The target is the C-terminal region of a Gram-negative bacterial TonB protein from Algoriphagus: MTSCSNSGSSGSEEVFLLNQLDKQPEFEGGYEQFILYISEEVKKAPEGTFDGIEDKVFIDFIIDKEGSVSHVSLKNPLPSGAAKELKSILEKCPAWAPGQMNGKPVASFQTLPIKF
The starting design is a minibinder of 89 residues: GEEEVIKFFDKLFDLMEEKGLTDSEAFELVDKMYEKNKGSSEFQKYMKRAIRRRIKRAEKILKSVPKDSKRYNRIYYIRNTFKQTLYFV

A model of the two together, with the target as the first chain:
Amino acid sequence: MTSCSNSGSSGSEEVFLLNQLDKQPEFEGGYEQFILYISEEVKKAPEGTFDGIEDKVFIDFIIDKEGSVSHVSLKNPLPSGAAKELKSILEKCPAWAPGQMNGKPVASFQTLPIKF
Amino acid sequence: GEEEVIKFFDKLFDLMEEKGLTDSEAFELVDKMYEKNKGSSEFQKYMKRAIRRRIKRAEKILKSVPKDSKRYNRIYYIRNTFKQTLYFV
Repeated sequence: MTSCSNSGSSGSEEVFLLNQLDKQPEFEGGYEQFILYISEEVKKAPEGTFDGIEDKVFIDFIIDKEGSVSHVSLKNPLPSGAAKELKSILEKCPAWAPGQMNGKPVASFQTLPIKF
Repeated sequence: GEEEVIKFFDKLFDLMEEKGLTDSEAFELVDKMYEKNKGSSEFQKYMKRAIRRRIKRAEKILKSVPKDSKRYNRIYYIRNTFKQTLYFV
């Protein structure tokens, strides 16, 4: 049985690469504020969680059309505790302004470096 | 030396603007150069300087093009990529 779609809601169906977008997604205050958010959340993590991690980590994630972060994947292996905590930090971050195509918000794929 | 690093980042910018190199591919190229030379603080200083130079040039372009243009978005994307590389070199 098929039902009418919900009013005003649309699901995330296609994920765009950044170079395909008409407008880039944006964290409030820019990338610098995103890095500060990460840094502050890392300080709140259980003591020792990020100890000994001195190299950069490349993180893949999706910013959906509501600006929420999901599908977080680390391209560099980390200890399981650090990996879990970093994924949580990203999934809880404040909403981004989403990327746009033809004036409409769309989901987009991000790869970002983070250095502790 | 430094001239070689400047040429690398000039070419990187051109590849992103003219040939569609993605930010992920740019990260890989910069990371390889960084990792190959990370024992040299002088080399890292050259990388940072070259990246900052390109960011400044990109920001000048962004002031002169319409914010709703394709050119603006492309340069903004490339500038963001270079800012992101600055944090790991």
Nothing here was measured in a laboratory: the structures are models, and each mutation's effect was called from how a structure prediction model scored the interface.

The first variant carried three mutations in helix 4 of the binder: N73R, Y77A and Y87R. Together they were predicted to be severely damaging, so the starting design remained the parent. In that parent, the N73 side chain hydrogen-bonded to the backbone of target L21 and Q24 and rested against D22, Y77 covered L18, N19 and Q24, and Y87 lay against Y31. R73 exchanged its backbone hydrogen bonds for a salt bridge with D22, A77 kept only a slight contact with Q24, and R87 touched Y31 and I35. The binder's Y76 also lost its hydrogen bond to target E26. Alanine is probably too small to cover what Y77 covered, but the three effects cannot be separated.

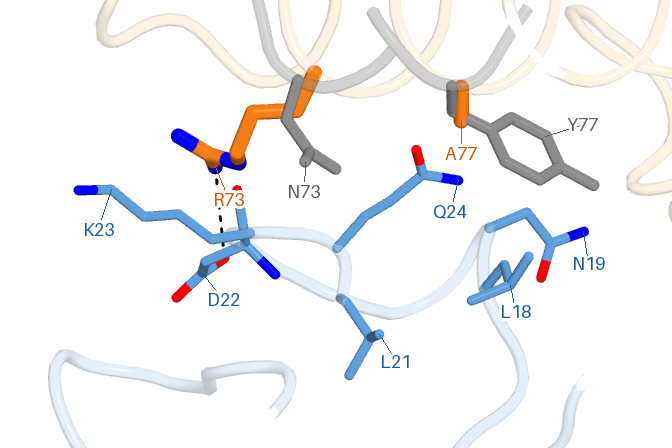
N73R and Y77A, with the old side chains in gray, the new ones in orange and target residues L18, N19, L21, D22, K23 and Q24 in blue. Only one of the repeated predictions is pictured each time, with dashes for its possible hydrogen bonds; the text counts only contacts that most of the models share.

The next variant returned to position 77 in helix 4 with a single mutation, Y77F. It was predicted to be advantageous, and F77 was carried forward into the new parent. The new side chain still covered target L18, N19 and Q24, as the tyrosine had. Elsewhere, binder D23 gained a side-chain hydrogen bond to the backbone of T111, while Q84 lost its contact with L112. The two residues differ only by a hydroxyl group, and since removing it cost none of the contacts at this position, the ring was probably the useful part.

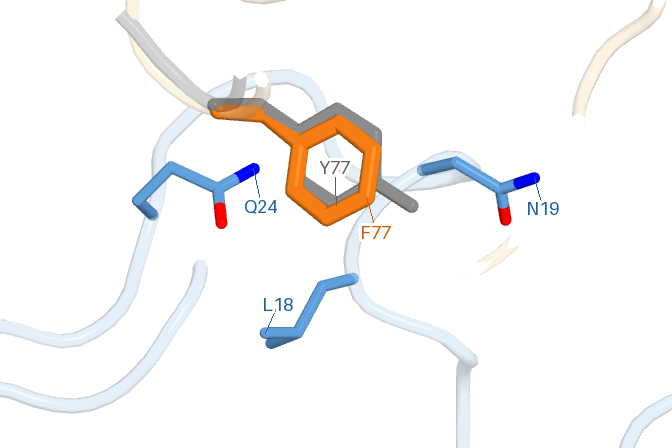
Y77F beside target residues L18, N19 and Q24.

Q84G came next, again in helix 4. This mutation was also predicted to be advantageous, and G84 joined F77 in the parent. Q84 had lain against target Y31 and P113, and glycine, having no side chain, made only faint contact with either. Its neighbors did more: N80 and K83 now reached Y31, and N73 added a hydrogen bond to Q24. A plausible reading is that removing the bulk of Q84 let nearby side chains settle closer. Glycine generally weakens helices, however, a cost this prediction may not capture.

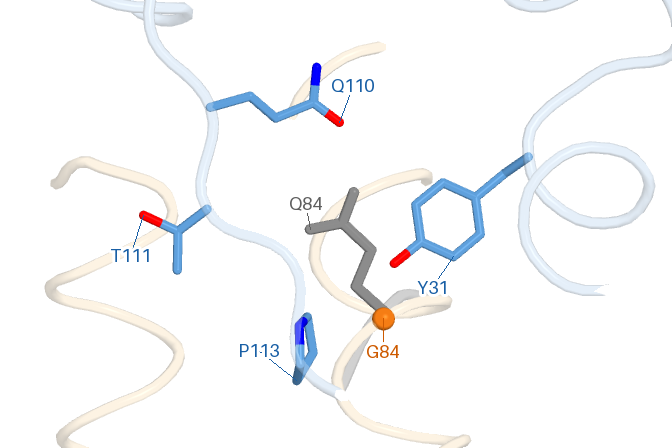
Q84G near target residues Y31, Q110, T111 and P113.

At the end of helix 4, the following variant tested F88M. The mutation was predicted to be tolerated, with no clear gain or loss, so F88 stayed in the parent. Both side chains rested on the same target residues, K56, F58 and P113. The one recorded loss was elsewhere, where binder Y34 gave up a hydrogen bond to K115. Methionine is also large and nonpolar, which may be why it could stand in for phenylalanine here.

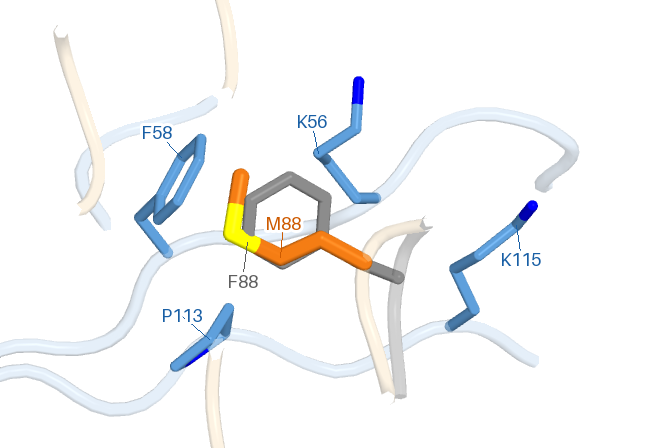
F88M with target residues K56, F58, P113 and K115.

Attention then moved to helix 2 with F27Q. This mutation was predicted to be severely damaging, and the parent was unchanged. F27 had lain against target F58, T111 and P113. Q27 kept T111 and P113 and even gained a hydrogen bond to the backbone of T111, but it lost F58. In helix 4, binder Y87 moved its contact from Y31 to I114. The likely problem is polarity: glutamine is a poor partner for the nonpolar F58 and P113, and one new hydrogen bond did not make up for that in the prediction.

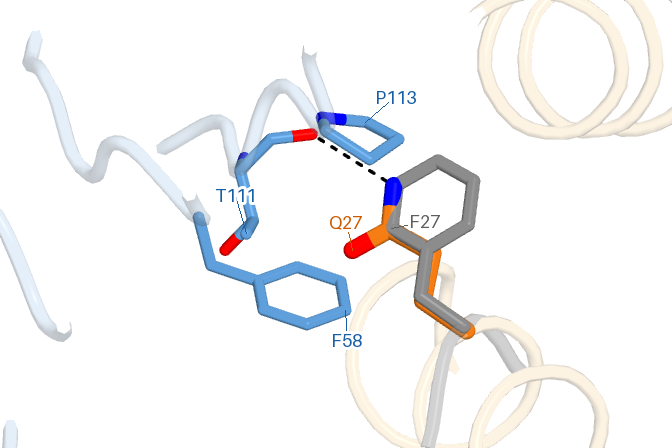
F27Q facing target residues F58, T111 and P113.

Another triple variant combined D23F in helix 2 with N73F and F77H in helix 4. The combination was predicted to be severely damaging, and the parent stood. The model could not place this binder reliably, so there are no new contacts worth reading. What was at stake is clearer: in the parent, D23 hydrogen-bonded to the backbone of target T111, N73 hydrogen-bonded to Q24 and to the backbone of L21 and Q24, and F77 covered L18, N19 and Q24. Phenylalanine cannot form side-chain hydrogen bonds like those of D23 and N73, which may have contributed, but no single mutation can be blamed.

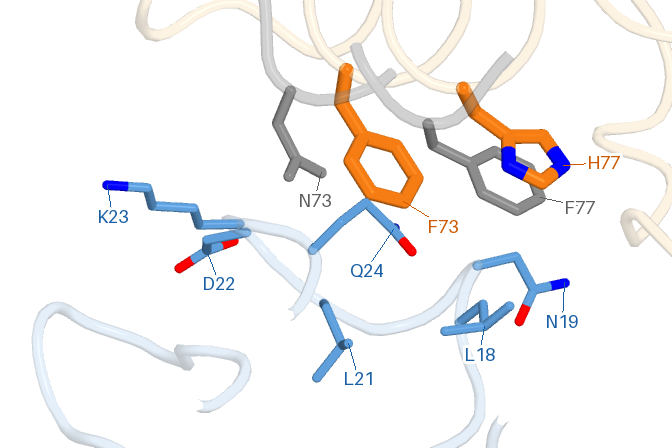
N73F and F77H among target residues L18, N19, L21, D22, K23 and Q24.

The next variant joined R57K in helix 3 to K83L and Y87V in helix 4. As a set they were predicted to be advantageous, and all three were carried into the parent. Position 57 had no steady contact with the target before or after. K83 had touched target Y31, and L83 touched both Y31 and E32. Y87 had rested on Y31 and I35, whereas V87 met I35, P113 and I114. Binder R79 also gained a salt bridge with E32. More nonpolar contact along helix 4 is a reasonable explanation, though the credit belongs to the set.

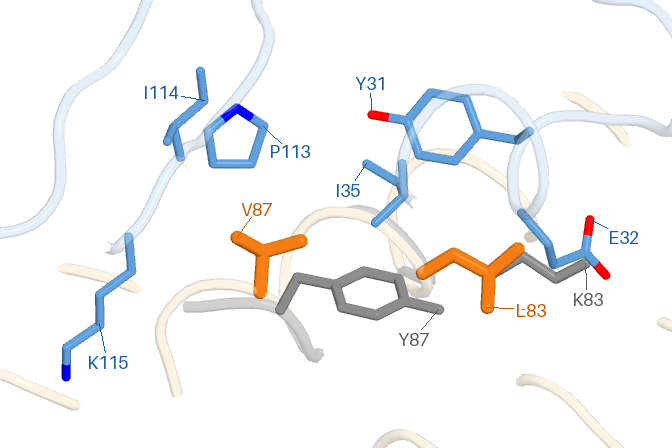
Y87V and K83L near target residues Y31, E32, I35, P113, I114 and K115.

Position 27 in helix 2 was tested again, this time with F27L. The mutation was predicted to be plainly damaging, and F27 remained in the parent. L27 still touched target T111 and P113 but no longer reached F58. Leucine is as nonpolar as this surface would seem to ask for, so the shortfall probably lies in its smaller size and missing ring.

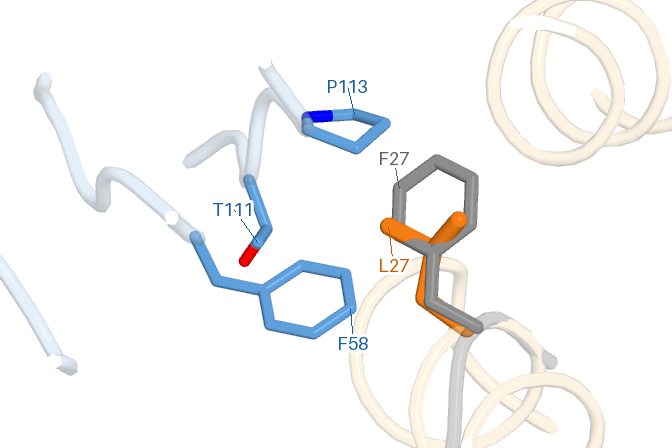
F27L beside target residues F58, T111 and P113.

F77H followed in helix 4, now on its own. It was predicted to be tolerated, about level with the parent, which kept F77. Histidine held the same three target residues, L18, N19 and Q24, and binder N73 picked up extra contact with Q24. Histidine is more polar than phenylalanine but also has a flat aromatic ring, which may be what this spot mainly uses.

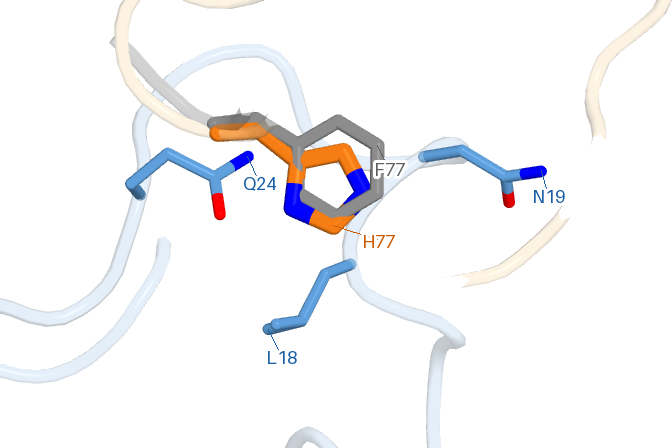
F77H over target residues L18, N19 and Q24.

In helix 2, the next variant made the single mutation D23Y. This was predicted to be severely damaging, and D23 was retained. The aspartate had touched target L18 and hydrogen-bonded to the backbone of T111. Y23 touched L18, Q110 and T111, yet that hydrogen bond was gone. Farther along the helix, D31 lost its contact with F58 and Y34 its contact with K56. A bulky ring in place of a small charged side chain may have upset the fit of helix 2, so extra contact at one position did not mean a better interface.

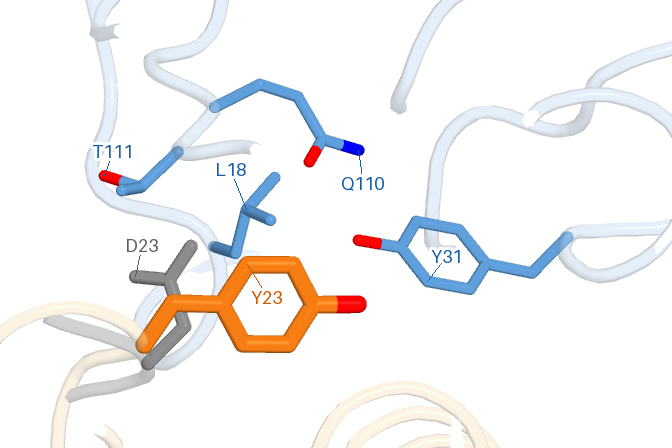
D23Y near target residues L18, Y31, Q110 and T111.

Three mutations arrived together in the following variant: D23E and E35R in helix 2, and V87F in helix 4. The set was predicted to be plainly damaging and was not adopted. E23 kept the hydrogen bond to the backbone of target T111 but lost L18. E35 had formed a salt bridge with K56 while sitting near the like-charged D55; R35 reversed this, pairing with D55 and crowding K56. F87 touched the same I35, P113 and I114 as valine had. Binder Y34 also lost K56, and Y76 its contact with E26. The contacts do not show which mutation did the harm.

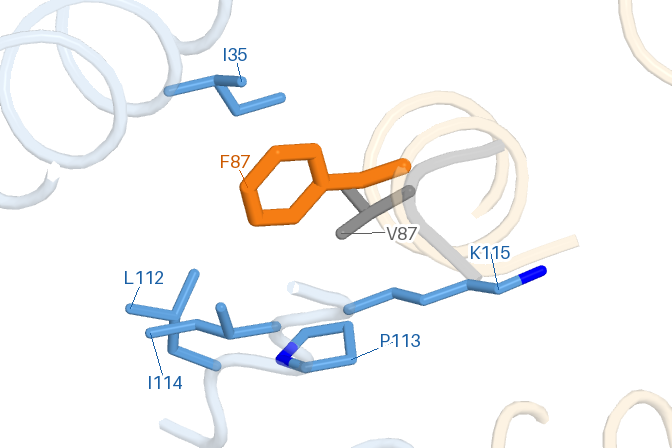
V87F with target residues I35, L112, P113, I114 and K115.

E35Q then tested position 35 in helix 2 alone. The mutation was predicted to be tolerated, and the parent kept E35. Q35 made only slight contact with target D55 and K56, and binder Y34 lost its contact with K56. Neutral glutamine gives up the attraction to K56 but also the repulsion from D55, so the two changes may roughly cancel.

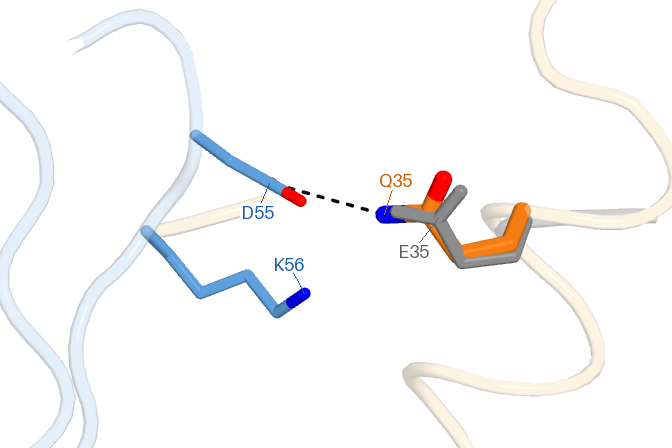
E35Q between target residues D55 and K56.

The next variant combined D23N and D31R in helix 2 with N73M in helix 4. This set was predicted to be severely damaging, and the parent did not change. Once more the model gave no trustworthy placement, leaving only the old contacts to consider. D23 and N73 had supplied hydrogen bonds to the target's backbone, and D31 had rested on F58 and formed a salt bridge with K56. Arginine at position 31 would bring positive charge toward the positive K56, a likely handicap, but its share cannot be isolated.

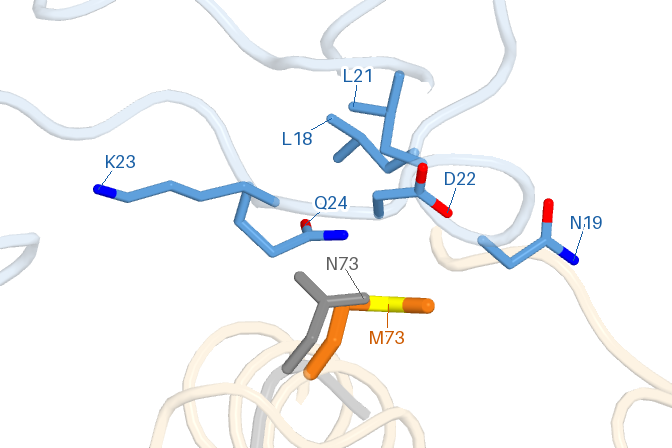
N73M among target residues L18, N19, L21, D22, K23 and Q24.

A different aromatic residue was tried in helix 2 with D23W. It was predicted to be severely damaging, and the aspartate stayed. W23 touched target L18, Y31 and T111 but lost the hydrogen bond to the backbone of T111. As with tyrosine, binder D31 lost F58 and Y34 lost K56. Tryptophan is larger still, which fits the inference that this position has little room for bulk.

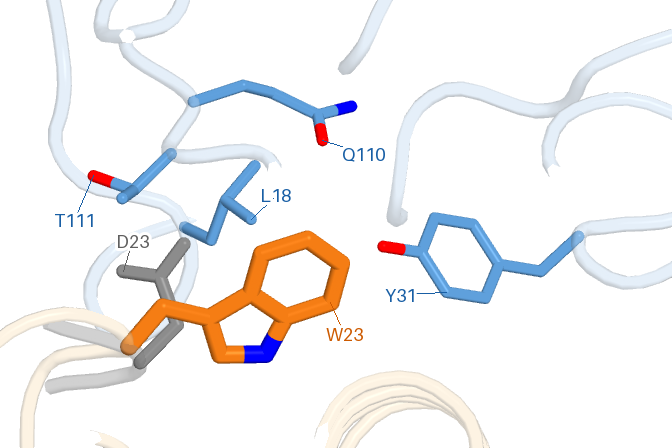
D23W near target residues L18, Y31, Q110 and T111.

L83M in helix 4 was the next single mutation. It was predicted to be tolerated, and L83 remained in the parent. Both side chains met target Y31 and E32, with no other change recorded. Leucine and methionine are similar in size and both nonpolar, so a near-even result is unsurprising.

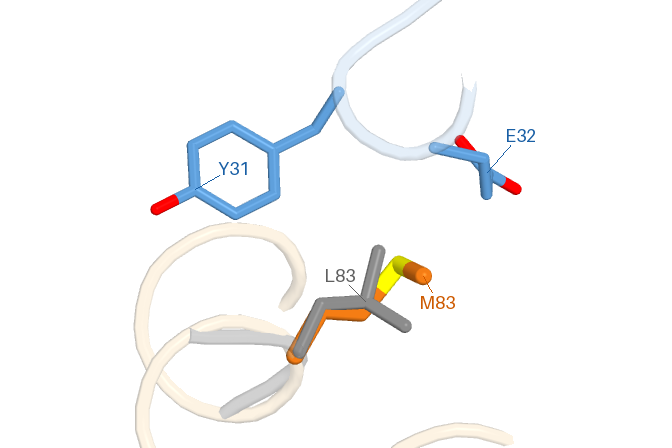
L83M against target residues Y31 and E32.

Position 35 in helix 2 came up again with E35D. This mutation, too, was predicted to be tolerated, and E35 was kept. D35 preserved the salt bridge with target K56 and the awkward closeness to D55, while binder K38 came near the like-charged K56. Aspartate is shorter but carries the same charge, which probably explains why so little changed.

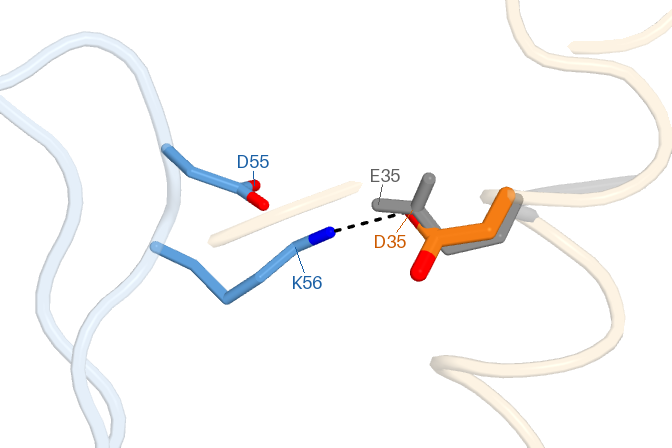
E35D beside target residues D55 and K56.

The following variant combined L21V, in a loop, with F77M and L83P in helix 4. Together they were predicted to be severely damaging, and none was adopted. The whole binder shifted on the target. V21 lost a faint contact with N19, M77 kept L18 but not N19 or Q24, and P83 touched Y31 and I35. The backbone hydrogen bond from binder G20 to N19 disappeared, as did D31's contacts with K56 and F58. Proline fits poorly inside a helix and is a reasonable suspect, but the variant does not isolate it.

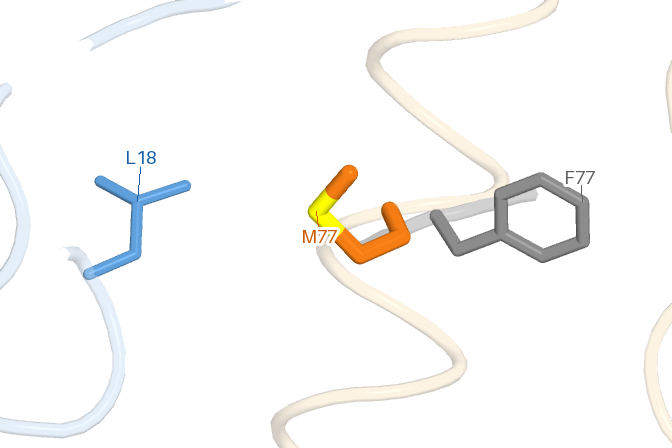
F77M near target residue L18, with the old binder laid onto the new pose.

One more triple variant brought together D23K in helix 2 with N73K and F77Y in helix 4. The combination was predicted to be severely damaging, leaving the parent as it was. K23 kept the hydrogen bond to the backbone of target T111 and added one to Q110, but lost L18. K73 formed a salt bridge with D22 in place of N73's hydrogen bonds, and Y77 covered the same L18, N19 and Q24. Binder G20 lost its backbone hydrogen bond to N19, and Y34 its contact with K56. The loss of N73's hydrogen bonds may have mattered, but the three mutations cannot be told apart.

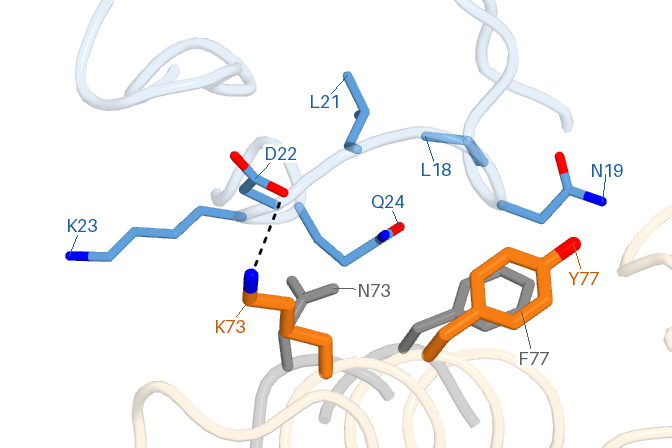
N73K and F77Y among target residues L18, N19, L21, D22, K23 and Q24.

The best design overall was therefore the last parent, which carries R57K, Y77F, K83L, Q84G and Y87V and is predicted to be far better than the start: GEEEVIKFFDKLFDLMEEKGLTDSEAFELVDKMYEKNKGSSEFQKYMKRAIRRRIKKAEKILKSVPKDSKRYNRIYFIRNTFLGTLVFV

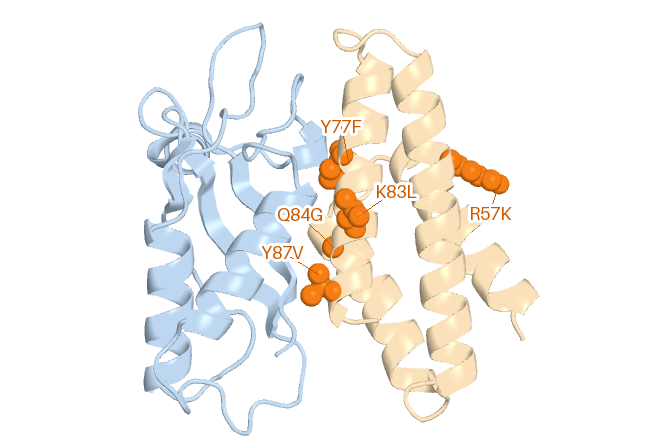
The whole final complex, with the target in pale blue, the binder in pale orange and the side chains that differ from the start as orange spheres.

Taken together, the predictions favor a binder that presents two helices, 2 and 4, to this target. In helix 2, position 27 calls for a large aromatic side chain against target F58, T111 and P113; glutamine and leucine both fell short. Position 23 favors a small, acidic aspartate that bonds to the backbone of T111, and tyrosine and tryptophan are best avoided there. D31 pairs with K56 and is worth keeping, though its only replacement came in a mixed set. Position 35 is more forgiving: glutamate, glutamine and aspartate scored alike, while arginine was tried only in company.

In helix 4, position 77 wants a flat ring over L18, N19 and Q24, with phenylalanine favored over tyrosine and histidine tolerated. N73 offers hydrogen bonds that none of its replacements reproduced in full, but every one of them was tested alongside other mutations. Position 83 accepts leucine or methionine against Y31 and E32, and position 88 accepts phenylalanine or methionine against K56, F58 and P113. Glycine was favored at 84, and valine at 87 came in with a favored set. Above all, the predictions warn against judging a mutation by its number of contacts: bulky residues at position 23 gained neighbors and still scored badly. Whether any of these designs truly binds remains to be tested.